The target was the ribosome association toxin RatA from Desulfuromonas sp.

Target sequence: MYRLERNLTLDIDPIVLWDFIATPRNLDQITPPNLGFKILSNVPDEMYDGLQIRYEISIPLFGRHEWLTEISEIIPGESFVDMQIEGPYRHWRHYHQLLPVGNNASCMIDRIDYQVPFGIFGSATHALVIKKQLDEIFNYREEALLDIFGLNKET

Starting minibinder, 63 residues: MSEKDLKKDKRLERLMKKAAKKEAEENGADYEFLFFKKRNGKARFYFKRVDNPKDIVRVEVPL

The predicted pose of the binder on its target:
């Protein structure tokens, strides 16, 4: 079992940032275009516990896969979980958390617990490659959020 | 939802542009569309002020 954790502080009101990140149709704006991300199912504008989202994505080393995920454990304005039901991983649980920071800023936390598939992808070397690919996805996501909101990068 | 999603629905696009124009007239500033969300029979539009991007306004209109 591997864990990736990313923290990003943004000069965005947590209420505004929540409305953006908790809207499934916004995911394509913050996903690297080379992955060919496409939502295949009908999704509502507002998440609810048990919402399943089917999408398609091309991942280096894994190829093109359909993912079925389920949204759960929603605490409005604060957090939710996105868990793989069907997909390329043996296990995937993505915890999203949003914390207010001072006045009108947010700390966005992404915590992913994942288990790579059996065989060639189960080796320590393949786990390092997968981690690097995930880091690159979140690097893009963070830059995309800054671009969308017209913000300078926080350090 | 993005500007691309707005362009698929001419009524929503018209509502967004009207809301942005109203905010610009009231505040003497230009506003840029960020995203929108439908909730409880309303459209919720988010705009940023061009000369102060940290100034984000929320406008709800009935659908």
């Amino acid at each position: 079992m591997y864990r990736l954790e990313r923290n990003l502080t943004l000069d965005i009101d947590p209420i505004v940032l929540w409305d953006f990140i908790a809207t499934p149709r916004n995911l394509d704006q913050i996903t690297p275009p080379n992955l060919g991300f496409k939502i295949l199912s009908n999704v509502p504008d507002e998440m609810y516990d048990g919402l399943q989202i089917r999408y398609e994505i091309s991942i280096p080393l894994f190829g093109r896969h359909e993912w079925l995920t389920e949204i759960s454990e929603i605490i409005p304005g604060e957090s939710f979980v996105d868990m793989q039901i069907e997909g390329p991983y043996r296990h995937w649980r993505h915890y999203h958390q949003l914390l207010p920071v001072g006045n009108n800023a947010s700390c966005m936390i992404d915590r992913i617990d994942y288990q790579v598939p059996f065989g060639i992808f189960g080796s320590a070397t393949h786990a390092l490659v997968i981690k690097k690919q995930l880091d690159e996805i979140f690097n893009y996501r963070e830059e995309a959020l800054l671009d969308i909101f017209g913000l300078n990068k926080e350090t | 939802m993005s500007e691309k999603d707005l362009k698929k629905d001419k009524r929503l696009e018209r509502l967004m542009k009207k809301a942005a124009k109203k905010e610009a007239e009231e505040n003497g500033a230009d506003y840029e569309f960020l995203f929108f969300k439908k909730r409880n029979g309303k459209a919720r539009f988010y705009f940023k002020r061009v000369d102060n991007p940290k100034d984000i306004v929320r406008v709800e209109v009935p659908l």

All structures and outcomes described here were predicted by computation, and none was measured in an experiment.

The mutant R39I+Y46E underperformed the starting design in silico, so the start remained the parent sequence. The replacements removed a positive charge from the binder's first strand and exchanged an aromatic ring on its second strand for an acid. Neither sequence could be placed reliably on the target, so contacts could not explain the difference.

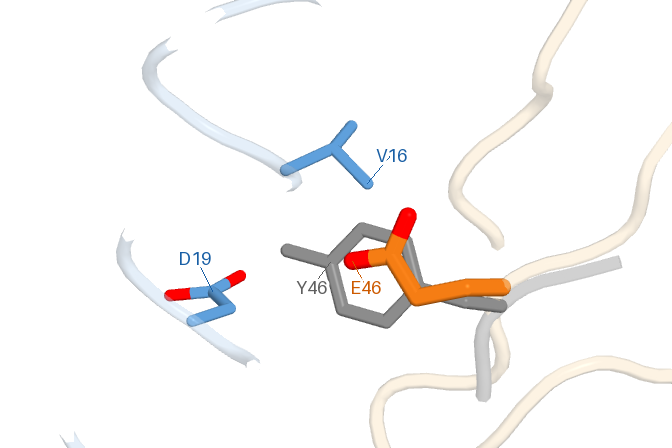
Y46E beside target V16 and D19, with the old side chain in gray, the new one in orange and target residues in blue. Only one of the repeated predictions is pictured each time, with dashes for its possible hydrogen bonds; a bond that most other predictions lack is treated as absent in the text.

P53K performed about as well as the parent sequence and was not kept. Exchanging a rigid proline in a binder loop for a flexible, positive lysine left the binding mode unresolved.

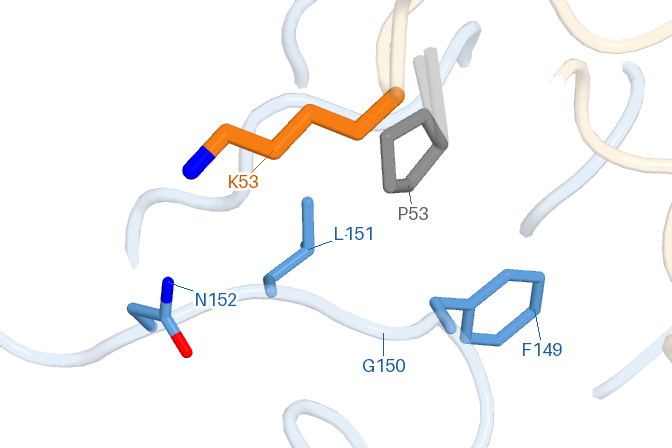
P53K near target F149, G150, L151 and N152.

L34V outperformed the parent sequence in silico and took its place. A defined complex now emerged, with the valine on the binder's first strand resting against target I148 and F149. Valine is shorter than leucine, and its branched beta carbon favors strands, so it may have steadied the sheet while fitting this hydrophobic patch on a target helix.

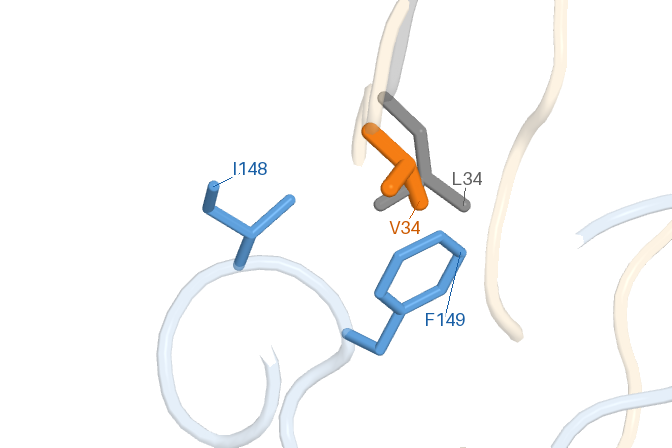
L34V with target I148 and F149.

M1Q+K37Y+R39Q+K54E underperformed by a wide margin, and the model could no longer settle on a placement. In the parent sequence, binder M1 had touched target R25 and made a backbone hydrogen bond with target N26. Binder K37, R39 and K54 had formed salt bridges with target D19, E46 and D11, respectively. Removing or reversing positive charges opposite these acids was a likely cause, although no single replacement could be blamed.

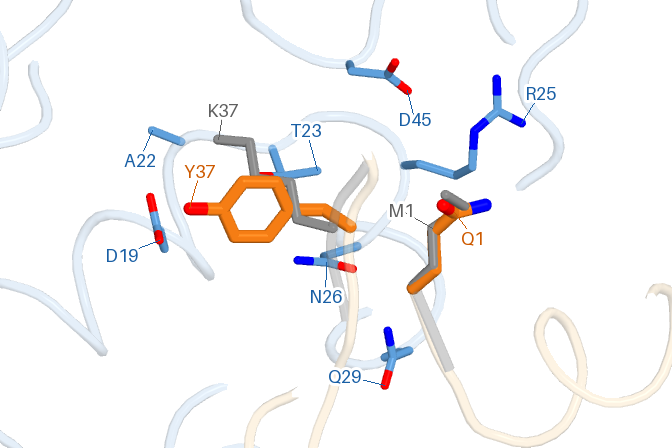
K37Y and M1Q overlaid on the parent sequence's pose, near target D19, T23, R25 and N26.

On its own, F35R underperformed severely in silico. The phenylalanine on the binder's first strand had nestled among target V16, D19, F20 and F149, whereas the arginine mutant had no dependable binding mode. Even with an acid nearby, this largely hydrophobic site apparently needed a nonpolar side chain, as burying a charge is costly.

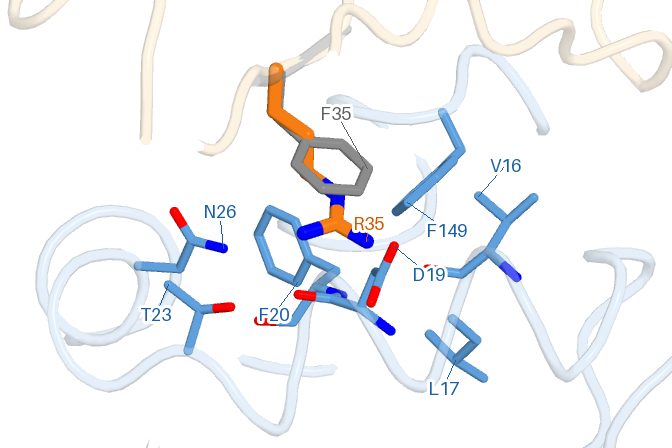
F35R superimposed on the parent sequence's pose, among target V16, D19, F20 and F149.

K48E+P53L underperformed the parent sequence and was dropped. Binder K48, on the second strand, had lain against target F149 and G150, which the glutamate only grazed. Leucine at binder position 53 kept the proline's contact with target G150. The contacts thus pointed toward position 48, where lysine's longer hydrocarbon stem may have covered the surface better.

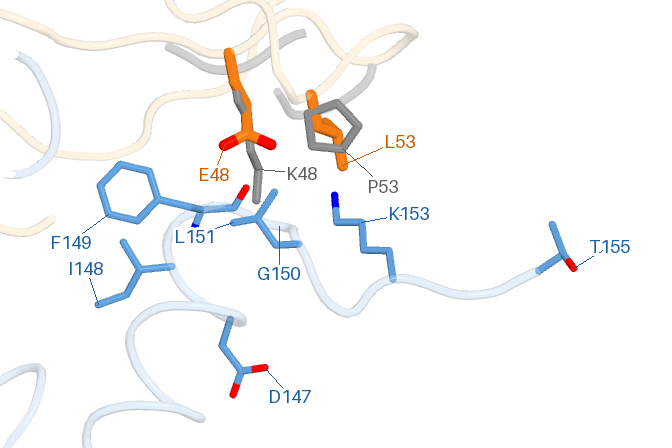
K48E and P53L beside target I148, F149, G150 and L151.

The combination S2H+V34M+K48F+P53N greatly underperformed in silico and yielded no trustworthy complex. Every replaced residue had touched the target: binder S2 at target Q29, and binder V34, K48 and P53 along target I148 to G150. Methionine, like the original leucine, may have been too long for position 34, but the accompanying replacements left that untested.

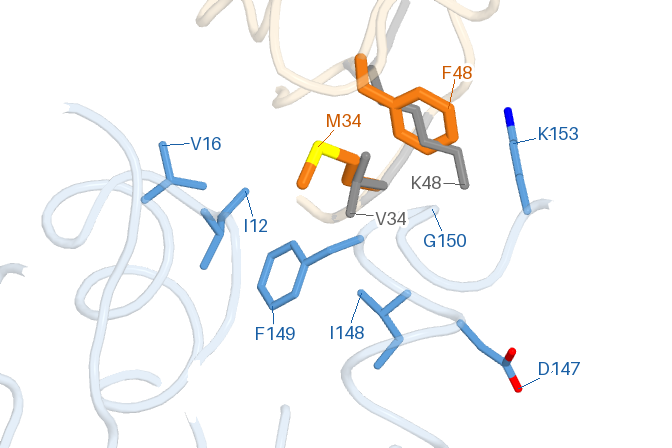
K48F and V34M near target V16, I148, F149 and G150.

With K37Q+R44D+Y46S+K54R, the binder heavily underperformed the parent sequence, and its position on the target became uncertain. Binder K37 and R44 had formed salt bridges with target D19, while binder Y46 had hydrogen-bonded to that acid and leaned on target V16. Dismantling this cluster and putting a negative charge in it probably mattered more than the conservative replacement opposite target D11.

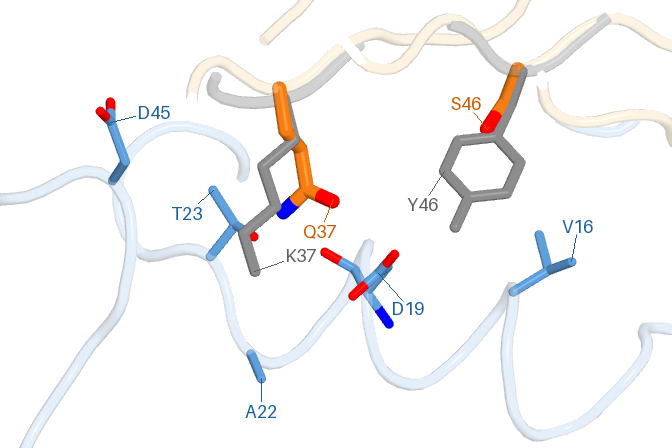
K37Q and Y46S laid over the parent sequence's pose, with target V16, D19, T23 and D45.

R44N came out level with the parent sequence and was not adopted. The asparagine, on the binder's second strand, lost the salt bridge to target D19 and found no lasting contact. Binder K37 also gave up its bridge to D19 and met target E46, while binder R39 picked up D19. R44 thus appeared dispensable, perhaps because a neighboring positive charge could stand in.

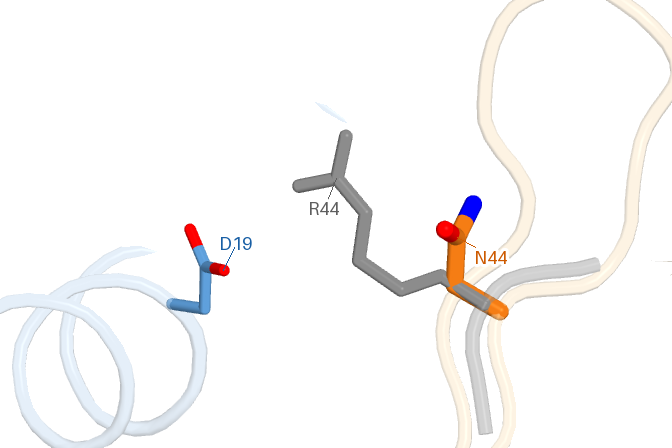
R44N with target D19.

S2G+E25K+K38L+K54R outperformed in silico, and all four replacements entered the parent sequence. Binder R54 retained the salt bridge to target D11 and also reached target L151. On the first strand, binder L38 made a backbone hydrogen bond with target D45, which the lysine had only brushed. Binder G2 had less contact with target Q29 than serine had, and binder position 25, in the second helix, stayed out of the interface. The new contacts at 38 and 54 were plausible sources of the gain, though neither was tested alone.

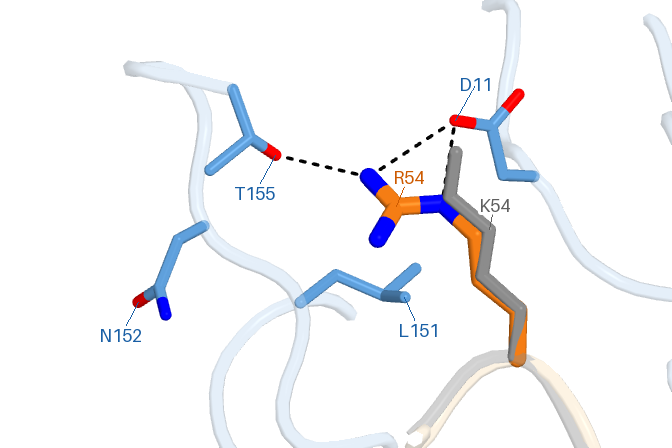
K54R near target D11, L151, N152 and T155.

M1N+F35T+K37N+Y46R sharply underperformed the new parent sequence, leaving no well-defined complex. Besides altering the N-terminal contact, it removed the rings of binder F35 and Y46 from around target V16 and D19. It also removed binder K37, which by then bridged target D19 and E46. Losing hydrophobic burial and charge pairing together was presumably too much.

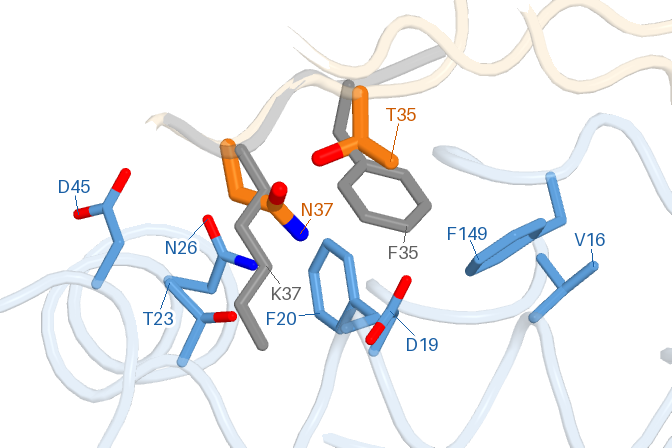
F35T and K37N placed on the parent sequence's pose, near target D19, F20, D45 and F149.

M1P+K22R outperformed by a large margin in silico and became the parent sequence. Binder P1 kept the contact with target R25, gave up the backbone hydrogen bond with target N26 and settled against target D45. Binder position 22, in the second helix, made no persistent contact before or after. A compact, rigid ring may have seated the N-terminus better, although a contribution from R22 could not be excluded.

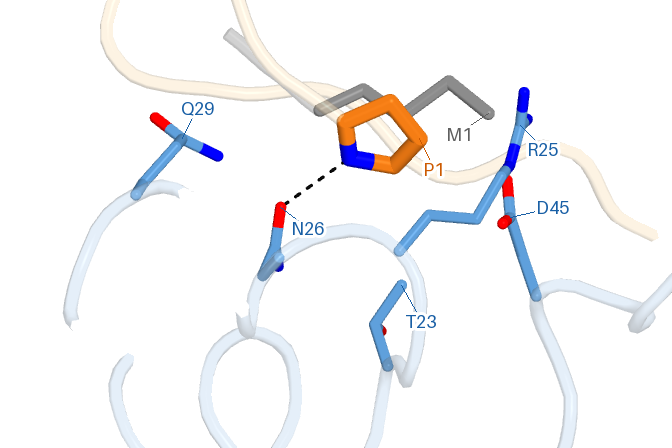
M1P among target R25, N26, Q29 and D45.

E3M+V59A roughly matched the parent sequence and was set aside. Neither binder position, in the first helix and third strand respectively, engaged the target before or after. Binder F35 picked up a contact with target V16, to no evident benefit.

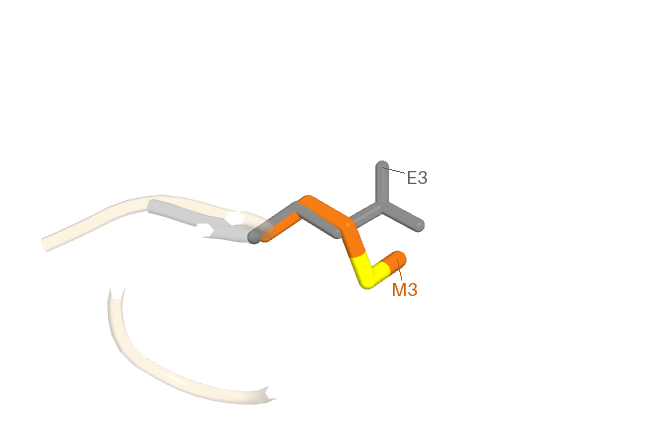
E3M, with no target residue close enough to be drawn.

The mutant F35A+L38H+Y46Q+K48R underperformed drastically, and its placement was unreliable. Binder L38 had hydrogen-bonded through the backbone with target D45, and binder K48 had bonded to the backbone of target I148 while touching F149. The loss of the binder's F35 and Y46 rings was the likeliest cause, since alanine in particular could fill little of the vacated space.

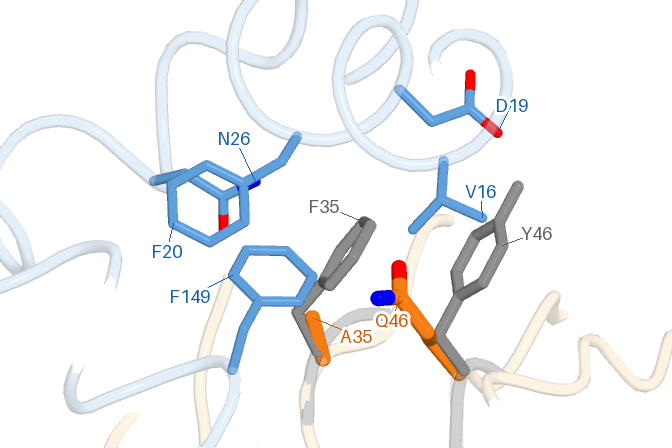
F35A and Y46Q overlaid on the parent sequence's pose, with target V16, D19, F20 and F149.

P1M+K18R underperformed in silico and was discarded. The restored methionine lay against target R25, N26 and Q29 but lacked the proline's contact with target D45, while binder position 18 stayed out of the interface. Binder F35 gained target V16, and binder F36 gained packing and a backbone hydrogen bond with target R25, yet these did not compensate. The result strengthened the case for proline at position 1 without fully isolating it.

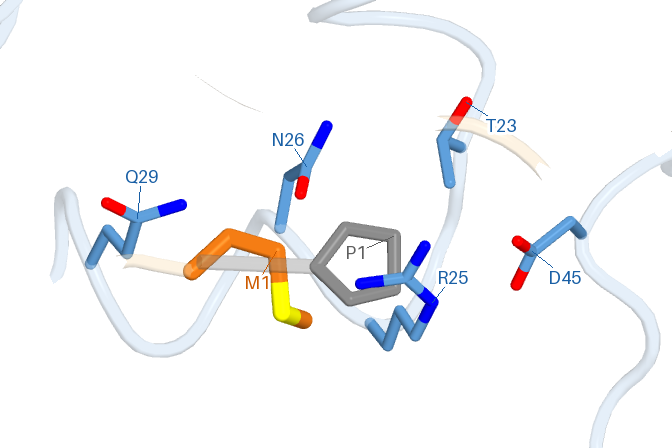
P1M beside target R25, N26, Q29 and D45.

F35N+P53D strongly underperformed the parent sequence and lost its defined binding mode. Binder F35 had contacted target D19, F20 and F149, and binder P53 had rested on target G150. The loop replacement may have contributed, but a small polar amide seemed a poor substitute for the ring, in keeping with the mutants carrying arginine, threonine or alanine there.

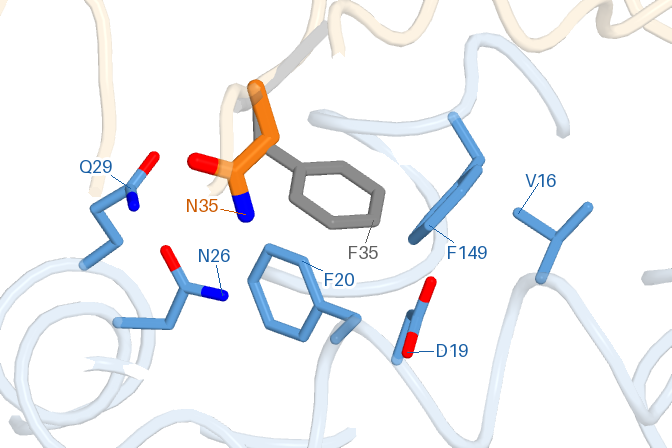
F35N superimposed on the parent sequence's pose, near target V16, D19, F20 and F149.

R58M made no appreciable difference in silico, and the parent sequence stood. Neither side chain at this position on the binder's third strand held a contact with the target, suggesting that positive charge was useful mainly where it met a partner.

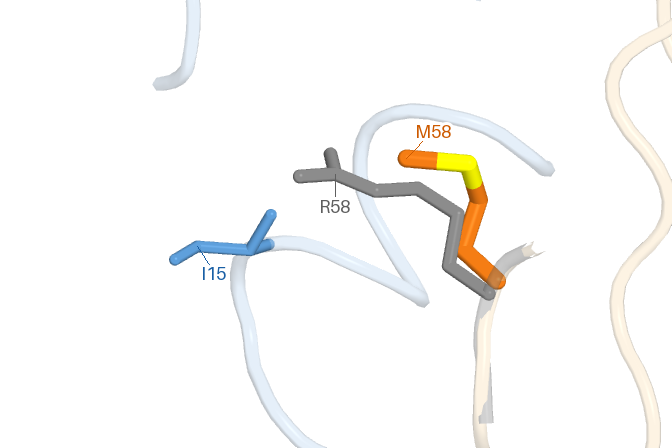
R58M with target I15.

F36N+L38A underperformed the parent sequence. Locally, the first strand looked well accommodated: binder N36 made a backbone hydrogen bond with target R25, which the phenylalanine had only skimmed, and binder A38 kept the backbone bond with target D45 while fitting against it. Other contacts appeared farther away, but binder P1 lost its hold on target R25 and D45. That loss may have outweighed the gains.

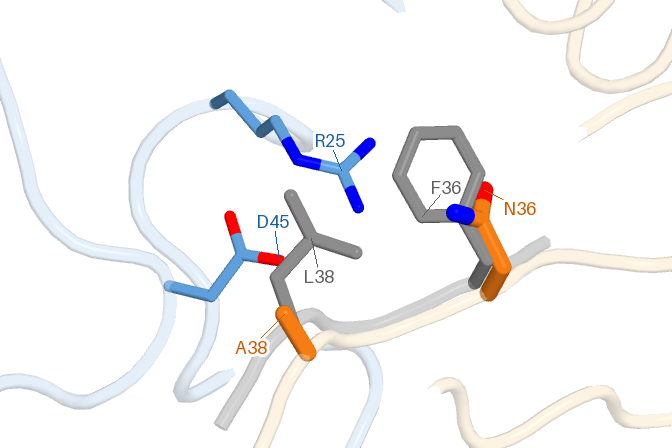
L38A and F36N with target R25 and D45.

In silico, P1V+K37R+L38Y+R58P underperformed by a long way. Binder V1 lacked the proline's contact with target D45, binder R37 kept the salt bridge to target D19 but not to E46, and binder Y38 touched target D45 without the backbone hydrogen bond. Binder K48 also let go of target I148 and F149. Binder position 58 remained outside the interface, but proline lacks a backbone NH and may have disrupted the third strand. These effects could not be separated.

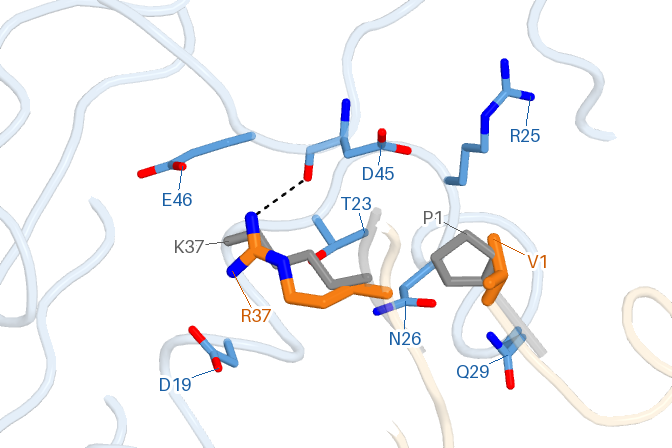
K37R and P1V near target D19, R25, N26, D45 and E46.

The best design overall was the parent sequence established by M1P+K22R. It carried M1P+S2G+K22R+E25K+L34V+K38L+K54R, far outperformed the start in silico and had a confidently predicted interface.

Final sequence: PGEKDLKKDKRLERLMKKAAKREAKENGADYEFVFFKLRNGKARFYFKRVDNPRDIVRVEVPL

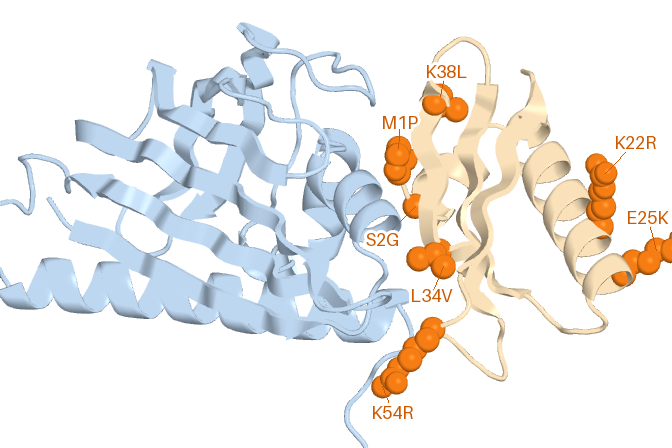
The whole final complex, with the target in pale blue, the binder in pale orange and side chains that differ from the start as orange spheres.

The predictions favored a binder that presented a hydrophobic sheet face to target V16, F20, I148 and F149. On the binder, this meant a short, branched V34, an aromatic F35, a nonpolar I56, and Y46, whose ring met target V16 while the residue hydrogen-bonded to target D19. Binder K48 and P53 lined the edge of this patch along target I148 to G150.

Around that center, the predictions favored positive side chains opposite the target's acids: binder K37 at target D19 and E46, binder R39 at target E46, and binder R54 at target D11. Binder R44 also paired with target D19 but could give way to asparagine. Near target R25 and D45, the preferred arrangement had proline at binder position 1 and a backbone hydrogen bond from binder L38.

The clearest thing to avoid was losing F35, since every mutant without it greatly underperformed. On the less direct evidence of combined replacements, the predictions also disfavored stripping several positive charges from the interface, placing acids at binder positions 44, 48 or 54, removing the Y46 ring and putting proline in a strand. At binder position 34, they preferred valine to the longer side chains tried.